What can a binder do with a tryptophan displayed on a strand, with hydrophobic neighbors close by and charged residues around the edges? That is the puzzle set by this target, a DUF3168 domain-containing protein from Eubacteriales. The binder is a small helical protein of 89 residues. Every structure and every outcome below is computed rather than measured, so whether any of these designs really binds is unknown.

Target sequence: MIDIESTVFNQVANAFDAAYPNGSRYGEQTTSPPRFPCLTLEQVDNYTYQKSLDAEHQEHDAWVVFEVNVYSNLTSGAKQQCKAIMQLVDQQLQGLNFTRMFCNPAKNADKRYFRMTARYQAVVSEDYIIYRQ

Starting binder sequence: MTEKERYEKAKALAEELIEKKGLSDSFADKFDELMKIYEEEGYSNFDKFKRELNELAGVELTLADIQILIRAYGAGMNYLSELAEEAEQ

Computed backbone of the complex, before any changes:
């Protein structure tokens, strides 16, 4: 079974690195980004659904959720930079058959940067098939 | 695709699902209430959310059914956020 968290992170991170080579990215949310723009992507929920009306054959589908945070410290255009990064992330996650649950500005303790947060969801089989509607 | 278009497509699929499953006239409003609770809890307890949602629906919803409903809710919130930004300009 392929580790979906690493697969999803690497695909999004590769696209981010190509577009923002001086930025930073992490596999978990951070309160202190060392370089901007910053991207974090983390799996935050993994619900395993069992289809078990036949005890001899069980199929396991998982409800997986990834949380995305993007950060910009630009003095002008920070919101637009975060929106651009989120569009790049959306292109990658849609290509992996993830569905966006929401994408909104988020509050920070540090007011010197702008943050957007999003959650993306998919149903994934044990054979690493990401189902799309 | 615009946020409005994303919402309109997602809403149509959710309305079709509600009709197909014969869910009550009040289901959509009560679903929004459950989503607010799920959101307030950080989207961290899907098992609880699914159980409460199935009780509300009166049937066992599939994961695909729940995806349709959640997507419509989220798209609606994103579209409302866009309208609020436009009104501030």
């Amino acid at each position: 079974m392929i580790d979906i968290e690493s697969t999803v992170f690497n695909q999004v991170a590769n696209a981010f690195d190509a577009a923002y080579p001086n930025g930073s990215r992490y596999g978990e949310q951070t309160t202190s980004p060392p370089r901007f723009p910053c991207l974090t992507l983390e799996q935050v929920d993994n619900y395993t659904y069992q289809k078990s009306l036949d005890a001899e054959h069980q199929e396991h589908d998982a409800w997986v959720v990834f949380e995305v945070n993007v950060y910009s410290n630009l003095t002008s255009g920070a919101k637009q930079q975060c929106k651009a990064i989120m569009q790049l992330v959306d292109q990658q996650l849609q290509g992996l058959n993830f569905t966006r649950m929401f994408c909104n500005p988020a509050k920070n303790a540090d007011k010197r940067y702008f943050r957007m947060t999003a959650r993306y969801q998919a149903v994934v089989s044990e054979d690493y098939i990401i189902y799309r509607q | 695709m615009t946020e409005k278009e994303r919402y309109e497509k997602a809403k149509a699929l959710a309305e079709e699902l509600i009709e197909k499953k014969g869910l009550s006239d009040s289901f959509a409003d009560k679903f929004d209430e459950l989503m607010k609770i799920y959101e307030e809890e950080g989207y961290s307890n899907f098992d609880k959310f699914k159980r409460e949602l199935n009780e509300l629906a009166g049937v066992e919803l599939t994961l695909a059914d729940i995806q349709i409903l959640i997507r419509a809710y989220g798209a609606g919130m994103n579209y409302l956020s866009e309208l609020a930004e436009e009104a501030e300009q």

The tryptophan is the target's Trp63. In the starting model, the binder reaches it with Phe46 on helix 3 and with Leu63, Ile66, Gln67 and Ile70 on helix 4. Around this center, binder Glu3 pairs with target Arg100, binder Arg6 with target Asp90, and binder Glu85 with target Lys79 and Lys83. The starting binder is the first reference; a variant replaces it only if it is predicted to bind better.

Begin at the center. Binder Phe46 packs against target Tyr47 and Trp63, while binder Leu63 lies against target Tyr49, Trp63 and Val123. What is the effect on binding of Phe46 to Leu together with Leu63 to Met? Negative, by prediction. The model finds no trustworthy placement for the variant, so its new contacts can't be read. Both new side chains are still nonpolar, so loss of hydrophobic character doesn't explain the drop, and the two replacements can't be told apart. The reference stays.

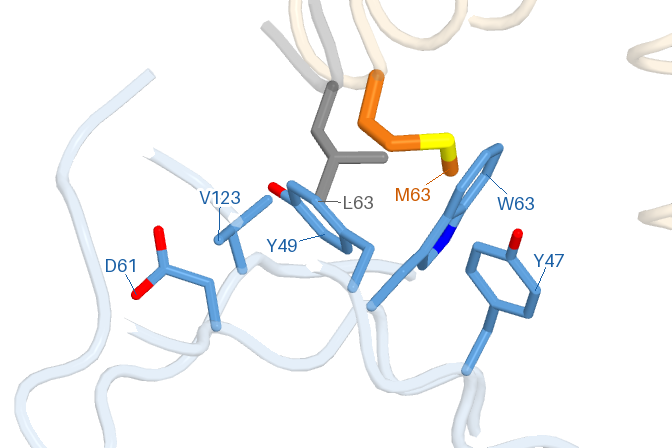
Leu63 to Met in close-up, with the old side chain in gray, the new one in orange and target residues Tyr47, Tyr49, Asp61, Trp63 and Val123 in blue. Dashes in these pictures mark polar contacts in a single prediction; the text counts only contacts that most of the models share.

The next round changes three neighbors: Tyr43 to Leu in a loop, and Phe46 to Trp and Asp47 to Lys on helix 3. In the reference, Tyr43 packs on target Met101, Phe102 and Arg119, Phe46 on Tyr47 and Trp63, and Asp47 on Tyr47. Is predicted binding worse or better with all three? Worse. Again the modelled pose is too uncertain to give reliable contacts. The larger tryptophan may fit poorly where phenylalanine sat, but the round can't isolate that. The reference is unchanged.

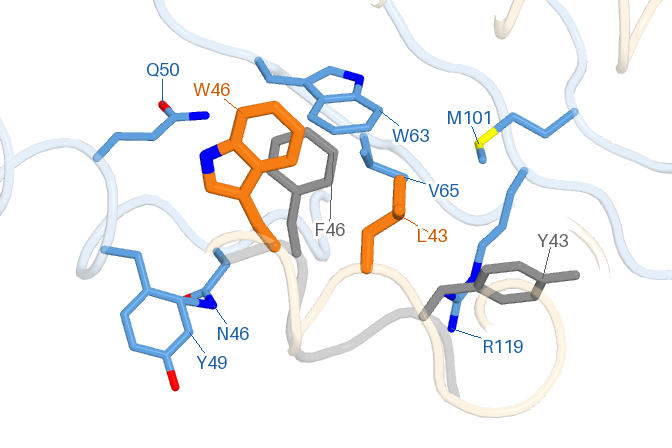
Close-up of Tyr43 to Leu and Phe46 to Trp, with target residues Asn46, Tyr49, Gln50, Trp63, Val65, Met101 and Arg119 drawn.

Now pair Arg6 to Glu on helix 1 with Tyr43 to His in the loop. Arg6 forms a salt bridge with target Asp90 but also sits close to the like-charged target Arg100; Tyr43 has the contacts just described. Quick question: does this pair make the binder bind better? No, predicted binding stays about the same. Glu6 has no lasting contact with the target, while His43 keeps the old neighbors, adds Val65 and hydrogen-bonds to Arg119. Elsewhere, Glu3 loses its salt bridge with Arg100. Gains and losses may roughly cancel. Neither replacement is carried forward.

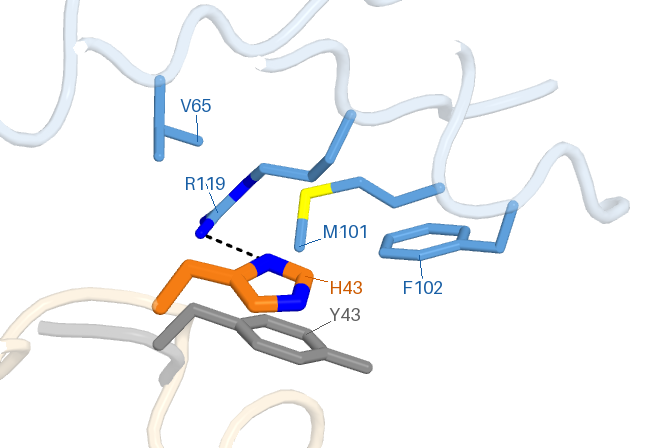
Close-up of Tyr43 to His, with target residues Val65, Met101, Phe102 and Arg119 drawn.

Phe46 to Leu returns, this time with Ile68 to Val on helix 4. Phe46 still packs on target Tyr47 and Trp63, whereas Ile68 only grazes target Gln133. Rank the variant against the reference: which is predicted to bind more strongly? Neither; they look equivalent. The pose shifts, and Leu46 now meets target Asp61, Ala62 and Trp63, while Val68 has no stable contact. Leucine is smaller than phenylalanine but still nonpolar, which may be why it is tolerated here. The reference stays as it was.

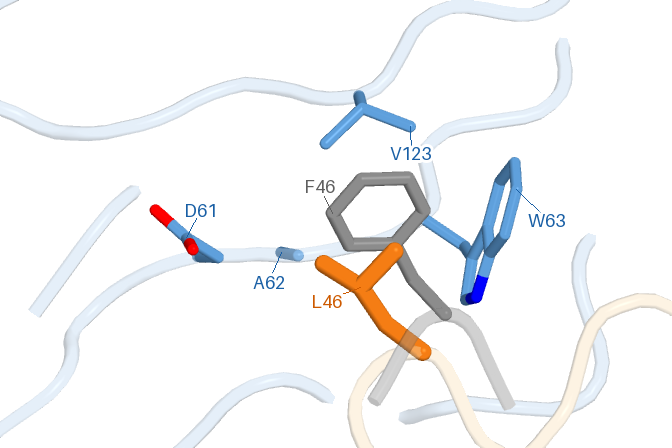
Close-up of Phe46 to Leu, with the old binder laid onto the new pose and target residues Asp61, Ala62, Trp63 and Val123 drawn.

Move along helix 4 to Gly74, which makes only slight contact with target Met101. Would Gly74 to Ala help or hurt the interaction? Help, according to the prediction. Ala74 now packs on Met101. Leu63 also gains contact with target Asp61 and Ala62, while Arg6 exchanges its salt bridge with Asp90 for a hydrogen bond to Gln94. A likely reason is that alanine adds a small nonpolar surface beside a nonpolar methionine, and it also favors a helix more than glycine does. This variant becomes the reference, so Ala74 is carried forward.

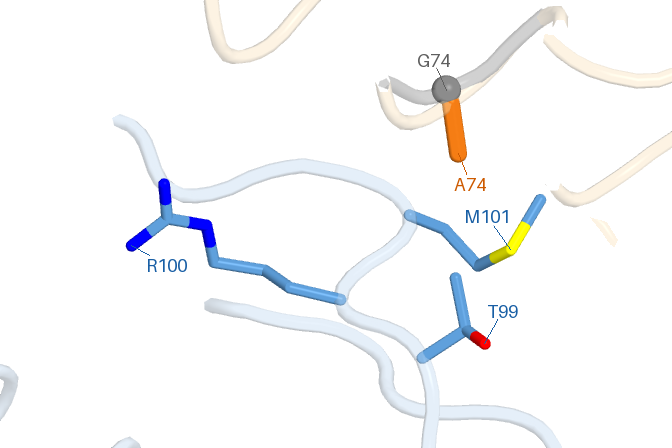
Close-up of Gly74 to Ala, with the old binder laid onto the new pose and target residues Thr99, Arg100 and Met101 drawn.

Three replacements come next: Glu15 to Asp on helix 1, Asp47 to His on helix 3 and Leu63 to Ala on helix 4. Glu15 touches nothing steadily, Asp47 packs on target Tyr47, and Leu63 packs on target Tyr47, Tyr49, Asp61, Ala62 and Val123. What is their combined effect on binding? Positive, and the predicted gain is large. The pose shifts: His47 now lies against target His57 and Glu59, Ala63 against Tyr131, and Arg6 regains its salt bridge with Asp90. Trimming Leu63 may make room for the shift, but the round doesn't divide the credit. All three replacements join the reference.

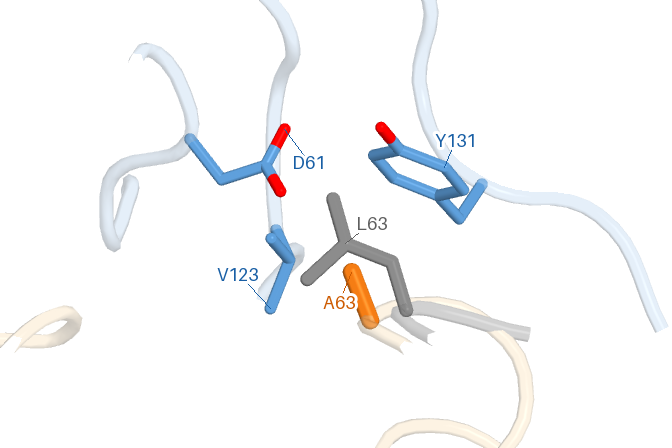
Close-up of Leu63 to Ala, with the old binder laid onto the new pose and target residues Asp61, Val123 and Tyr131 drawn.

In this new pose, binder Phe46 packs on target Asp61, Ala62, Trp63 and Val123, and Ala64 on helix 4 lightly touches Tyr131. Is predicted binding worse or better with Phe46 to Asn and Ala64 to Val? Far worse. The model gives no dependable pose from which to read new contacts. Asparagine is polar and smaller than phenylalanine, a plausible handicap beside Trp63, though the valine may contribute too. The reference holds.

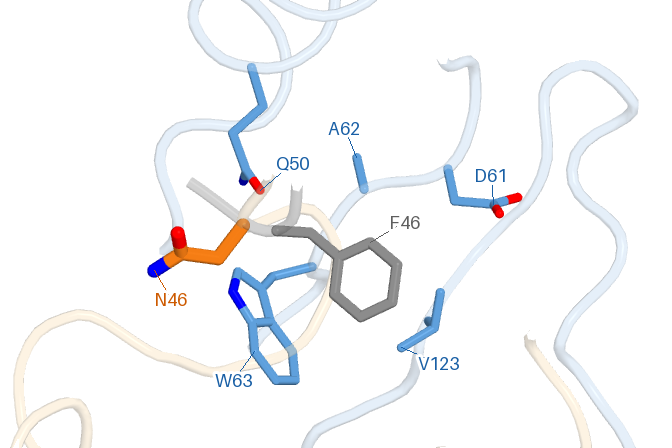
Close-up of Phe46 to Asn, with the variant laid onto the earlier design's pose and target residues Gln50, Asp61, Ala62, Trp63 and Val123 drawn.

Ala64 can also be tested alone. It still has only its light contact with target Tyr131. Does Ala64 to His make the binder bind the target better? No, it is predicted to bind far worse. His64 does gain a hydrogen bond to target Gln133, but His47 loses its contacts with His57 and Glu59, and Ala63 loses Tyr131. The bulkier side chain probably disturbs the fit around it, at a cost one hydrogen bond doesn't repay. Ala64 stays.

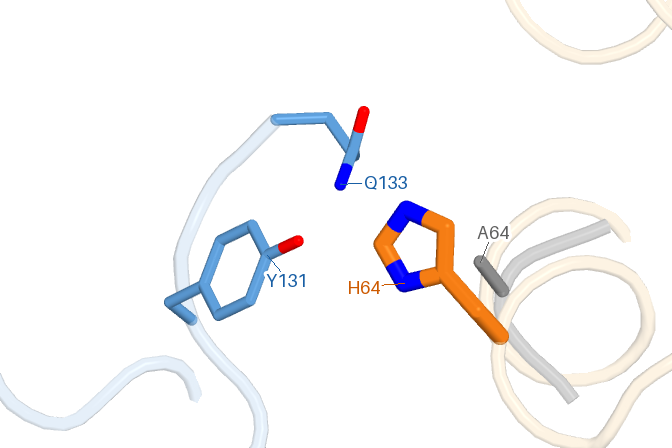
Close-up of Ala64 to His, with target residues Tyr131 and Gln133 drawn.

At the edge of the site, binder Glu3 on helix 1 forms a salt bridge with target Arg100. Rank Glu3 to Lys against the reference: which is predicted to bind more strongly? The reference, by a wide margin. Lys3 sits close to Arg100, so an attraction between opposite charges becomes a repulsion between like ones. His47 also loses its contacts with His57 and Glu59. Glu3 is kept.

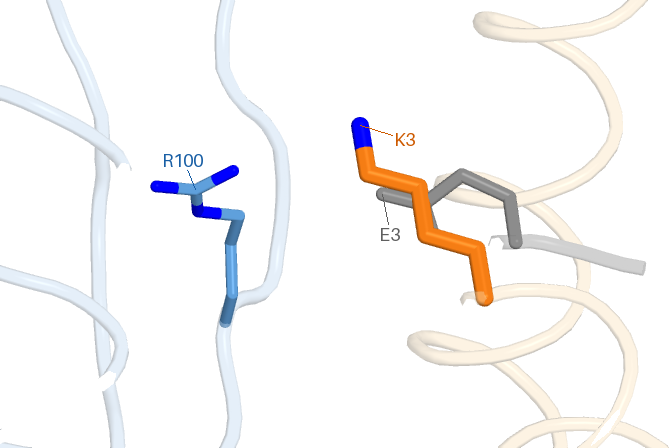
Close-up of Glu3 to Lys, with target residue Arg100 drawn.

Now combine Arg6 to Tyr and Leu13 to Trp on helix 1 with Phe46 to Asn on helix 3. Arg6 pairs with target Asp90 near Arg100, Leu13 packs on Gln133, and Phe46 packs on Asp61, Ala62, Trp63 and Val123. Would this trio help or hurt? Hurt, and the predicted loss is large. Tyr6 has only a slight contact with Gln94, and Trp13 still packs on Gln133. Asn46 packs on Trp63 and hydrogen-bonds to its backbone, but no longer covers the other three residues. That lost hydrophobic cover may matter, though three changes are mixed here. The reference stays.

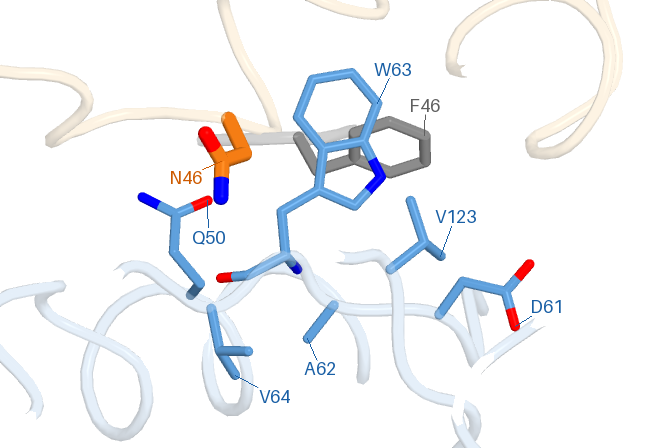
Close-up of Phe46 to Asn, with target residues Gln50, Asp61, Ala62, Trp63, Val64 and Val123 drawn.

A gentler test leaves an aromatic ring in place: Phe46 to Tyr, alone. The phenylalanine still packs on target Asp61, Ala62, Trp63 and Val123. What is the effect? Negative, and strongly so by prediction. The pose shifts, Tyr46 keeps only Trp63, and Glu3 loses its salt bridge with Arg100. Tyrosine is phenylalanine plus a polar hydroxyl, which may sit badly in this mostly nonpolar spot. Phe46 remains in the reference.

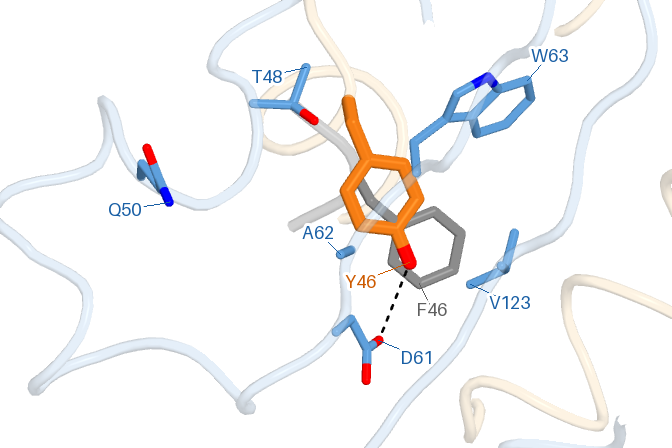
Close-up of Phe46 to Tyr, with target residues Thr48, Gln50, Asp61, Ala62, Trp63 and Val123 drawn.

The next pair is Ser44 to Gln in the loop and Leu69 to Gly on helix 4. Ser44 brushes target Asn46, Tyr49, Gln50 and Trp63, while Leu69 has no lasting contact. Is binding to the target worse or better with both? Better, says the prediction. Gln44 hydrogen-bonds to target Asn46; Gly69 still touches nothing steadily. The longer polar side chain may account for the gain, but the glycine was never tested apart from it. One blemish appears: binder Glu60 comes close to target Glu59, a like charge. Both replacements enter the new reference.

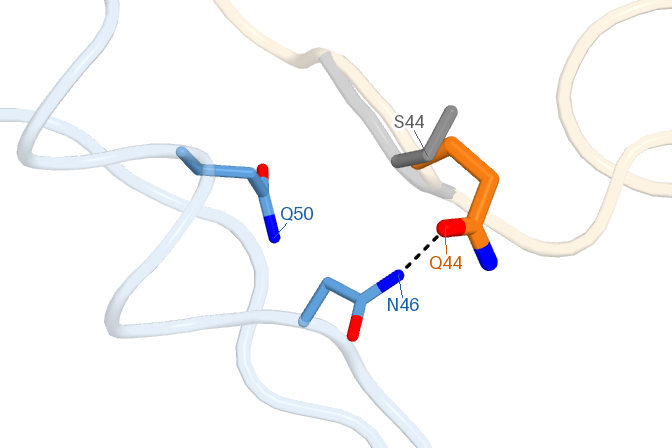
Close-up of Ser44 to Gln, with target residues Asn46 and Gln50 drawn.

Consider two nonpolar swaps, Phe46 to Met and Ile70 to Phe. Phe46 packs on target Asp61, Ala62, Trp63 and Val123, and its backbone hydrogen-bonds to Gln50; Ile70 on helix 4 packs on Met101 and Gln121. Do they make the binder bind better? No, predicted binding falls sharply. Yet Met46 keeps all the old contacts, and Phe70 packs on Trp63, Gln121 and Val123, though no longer on Met101. Lys50 even gains a salt bridge with Asp61. The contacts don't explain the size of the loss. The reference is unchanged.

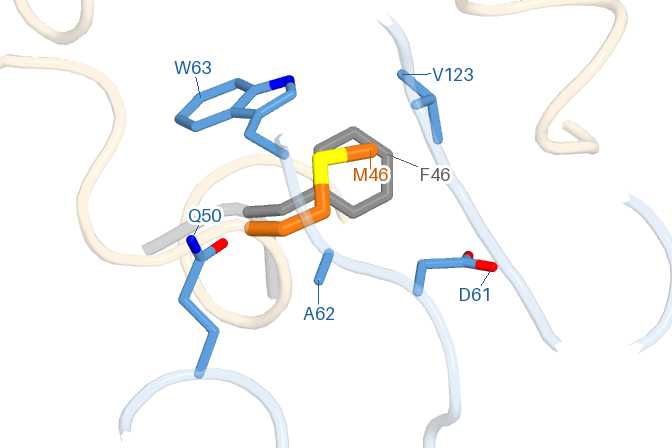
Close-up of Phe46 to Met, with target residues Gln50, Asp61, Ala62, Trp63 and Val123 drawn.

Farther along helix 4, the side chain of binder Asn78 hydrogen-bonds to the backbone of target Arg100. Rank Asn78 to Gly against the reference: which should bind more strongly? The reference is predicted to. Gly78 makes no stable contact, and a new backbone hydrogen bond from Gln44 to Asn46 doesn't compensate. Glycine has no side chain with which to replace the lost bond, a likely part of the reason. Asn78 stays.

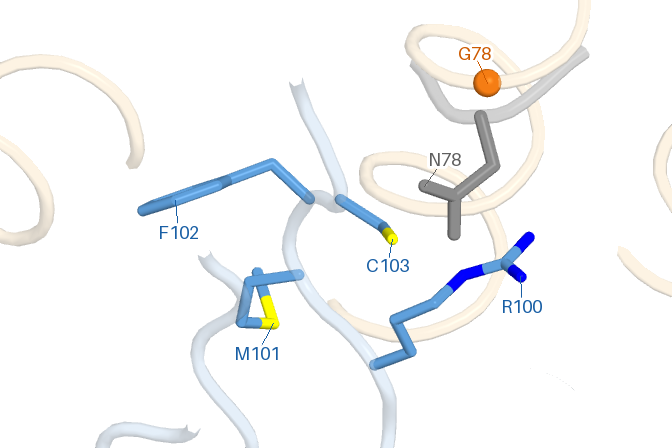
Close-up of Asn78 to Gly, with target residues Arg100, Met101, Phe102 and Cys103 drawn.

Near the end of the same helix, binder Glu85 forms salt bridges with target Lys79 and Lys83. Would Glu85 to Gln help or hurt? Neither, really; predicted binding is about the same. Gln85 only skims Lys83, Cys103, Asn104 and Pro105. Meanwhile, Arg71 gains a hydrogen bond to the backbone of Tyr131, and His47 loses His57. The salt bridges may simply add little here. The reference keeps Glu85.

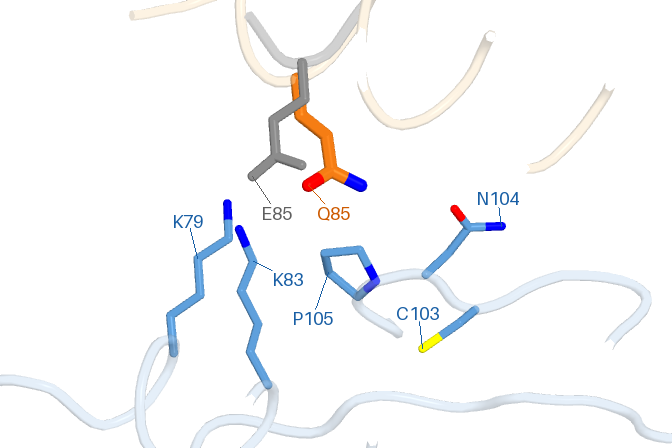
Close-up of Glu85 to Gln, with target residues Lys79, Lys83, Cys103, Asn104 and Pro105 drawn.

Back to binder Ile70, packed on target Met101 and Gln121. What is the effect of Ile70 to Arg, by itself? Negative, with a large predicted drop. Arg70 hydrogen-bonds to Thr99 and Gln121 and still packs on Gln121, but it gives up Met101. Tyr38 also loses Trp63, and Gln44 and Gln67 lose hydrogen bonds to Asn46 and Gln121. A charged side chain is probably a poor substitute for a nonpolar one beside Met101, even with new hydrogen bonds. Ile70 stays.

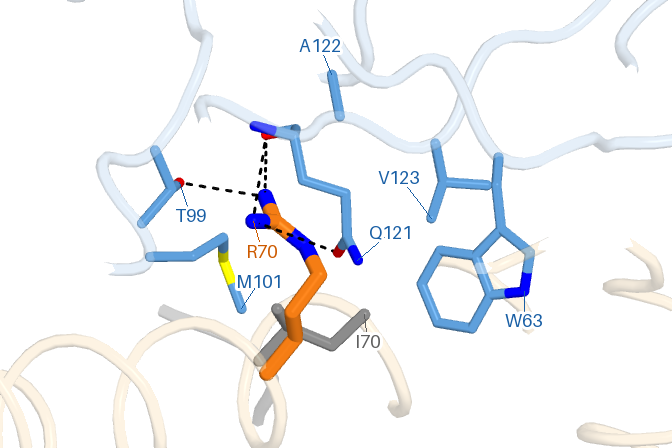
Close-up of Ile70 to Arg, with target residues Trp63, Thr99, Met101, Gln121, Ala122 and Val123 drawn.

Glu85, with its salt bridges to target Lys79 and Lys83, gets another test. Is predicted binding worse or better with Glu85 to Tyr? Neither; it is about unchanged. Tyr85 makes only faint contact with the two lysines. As with glutamine, losing the charge costs little in the prediction, which suggests that this pairing is not a main support. The reference is not replaced.

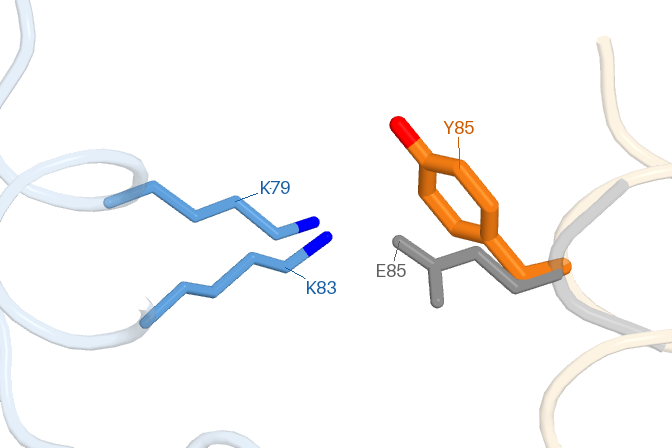
Close-up of Glu85 to Tyr, with target residues Lys79 and Lys83 drawn.

Glu85 to Tyr now joins Tyr38 to Asp on helix 2 and Phe46 to Met on helix 3. Tyr38 packs on target Trp63, Phe46 has its backbone bond to Gln50 and its four packing partners, and Glu85 has its two lysines. Does the trio improve binding? No, it is predicted to bind far worse. Asp38 barely meets Trp63, Met46 keeps only Trp63, and Tyr85 packs on Lys79. Since Tyr85 alone was neutral, the loss more likely comes from the other two, perhaps from an acidic group replacing an aromatic one beside Trp63. Their shares can't be separated.

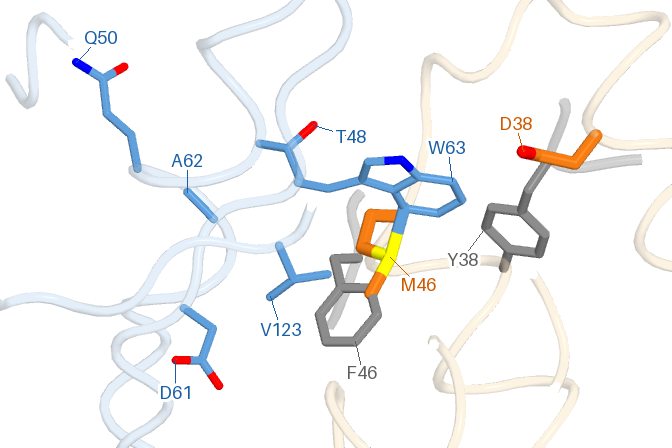
Close-up of Phe46 to Met and Tyr38 to Asp, with target residues Thr48, Gln50, Asp61, Ala62, Trp63 and Val123 drawn.

The overall best is therefore the reference set by Ser44 to Gln and Leu69 to Gly, which also carries Gly74 to Ala, Glu15 to Asp, Asp47 to His and Leu63 to Ala. It is predicted to bind far better than the starting binder.

Best binder sequence: MTEKERYEKAKALADELIEKKGLSDSFADKFDELMKIYEEEGYQNFHKFKRELNELAGVELTAADIQIGIRAYAAGMNYLSELAEEAEQ

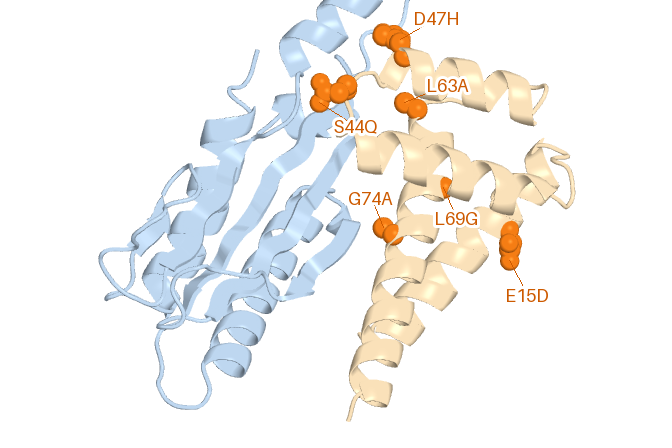
The whole final complex, with the target in pale blue, the binder in pale orange and the side chains that differ from the start shown as orange spheres.

So what does this target want from a binder? The predictions favor a nonpolar center around target Trp63, with phenylalanine at binder position 46. Tyrosine there is far worse on its own, and asparagine and methionine are far worse in combinations. Leucine is less clear: neutral in one early pair, worse in another, and untested in the later pose. Position 70 favors isoleucine beside target Met101; arginine alone is far worse, and phenylalanine fails only in company with another change. Position 74 favors alanine over glycine. Position 64 favors staying small, since histidine alone is costly. Tyr38 is worth keeping against Trp63, although its loss was never tested alone.

At the edge, the predictions favor an acid at position 3 to face target Arg100, and a lysine there should be avoided. Asn78 is worth keeping for its hydrogen bond to the target's backbone. Position 85 is forgiving, since its salt bridges can go at little predicted cost. Arg6 is uncertain: glutamate in its place was neutral alongside another change. The gains with His47 and Ala63, and with Gln44, came in combinations, so they are promising choices rather than proven causes. Above all, a new hydrogen bond is no guarantee of stronger predicted binding when it disturbs the packing around it.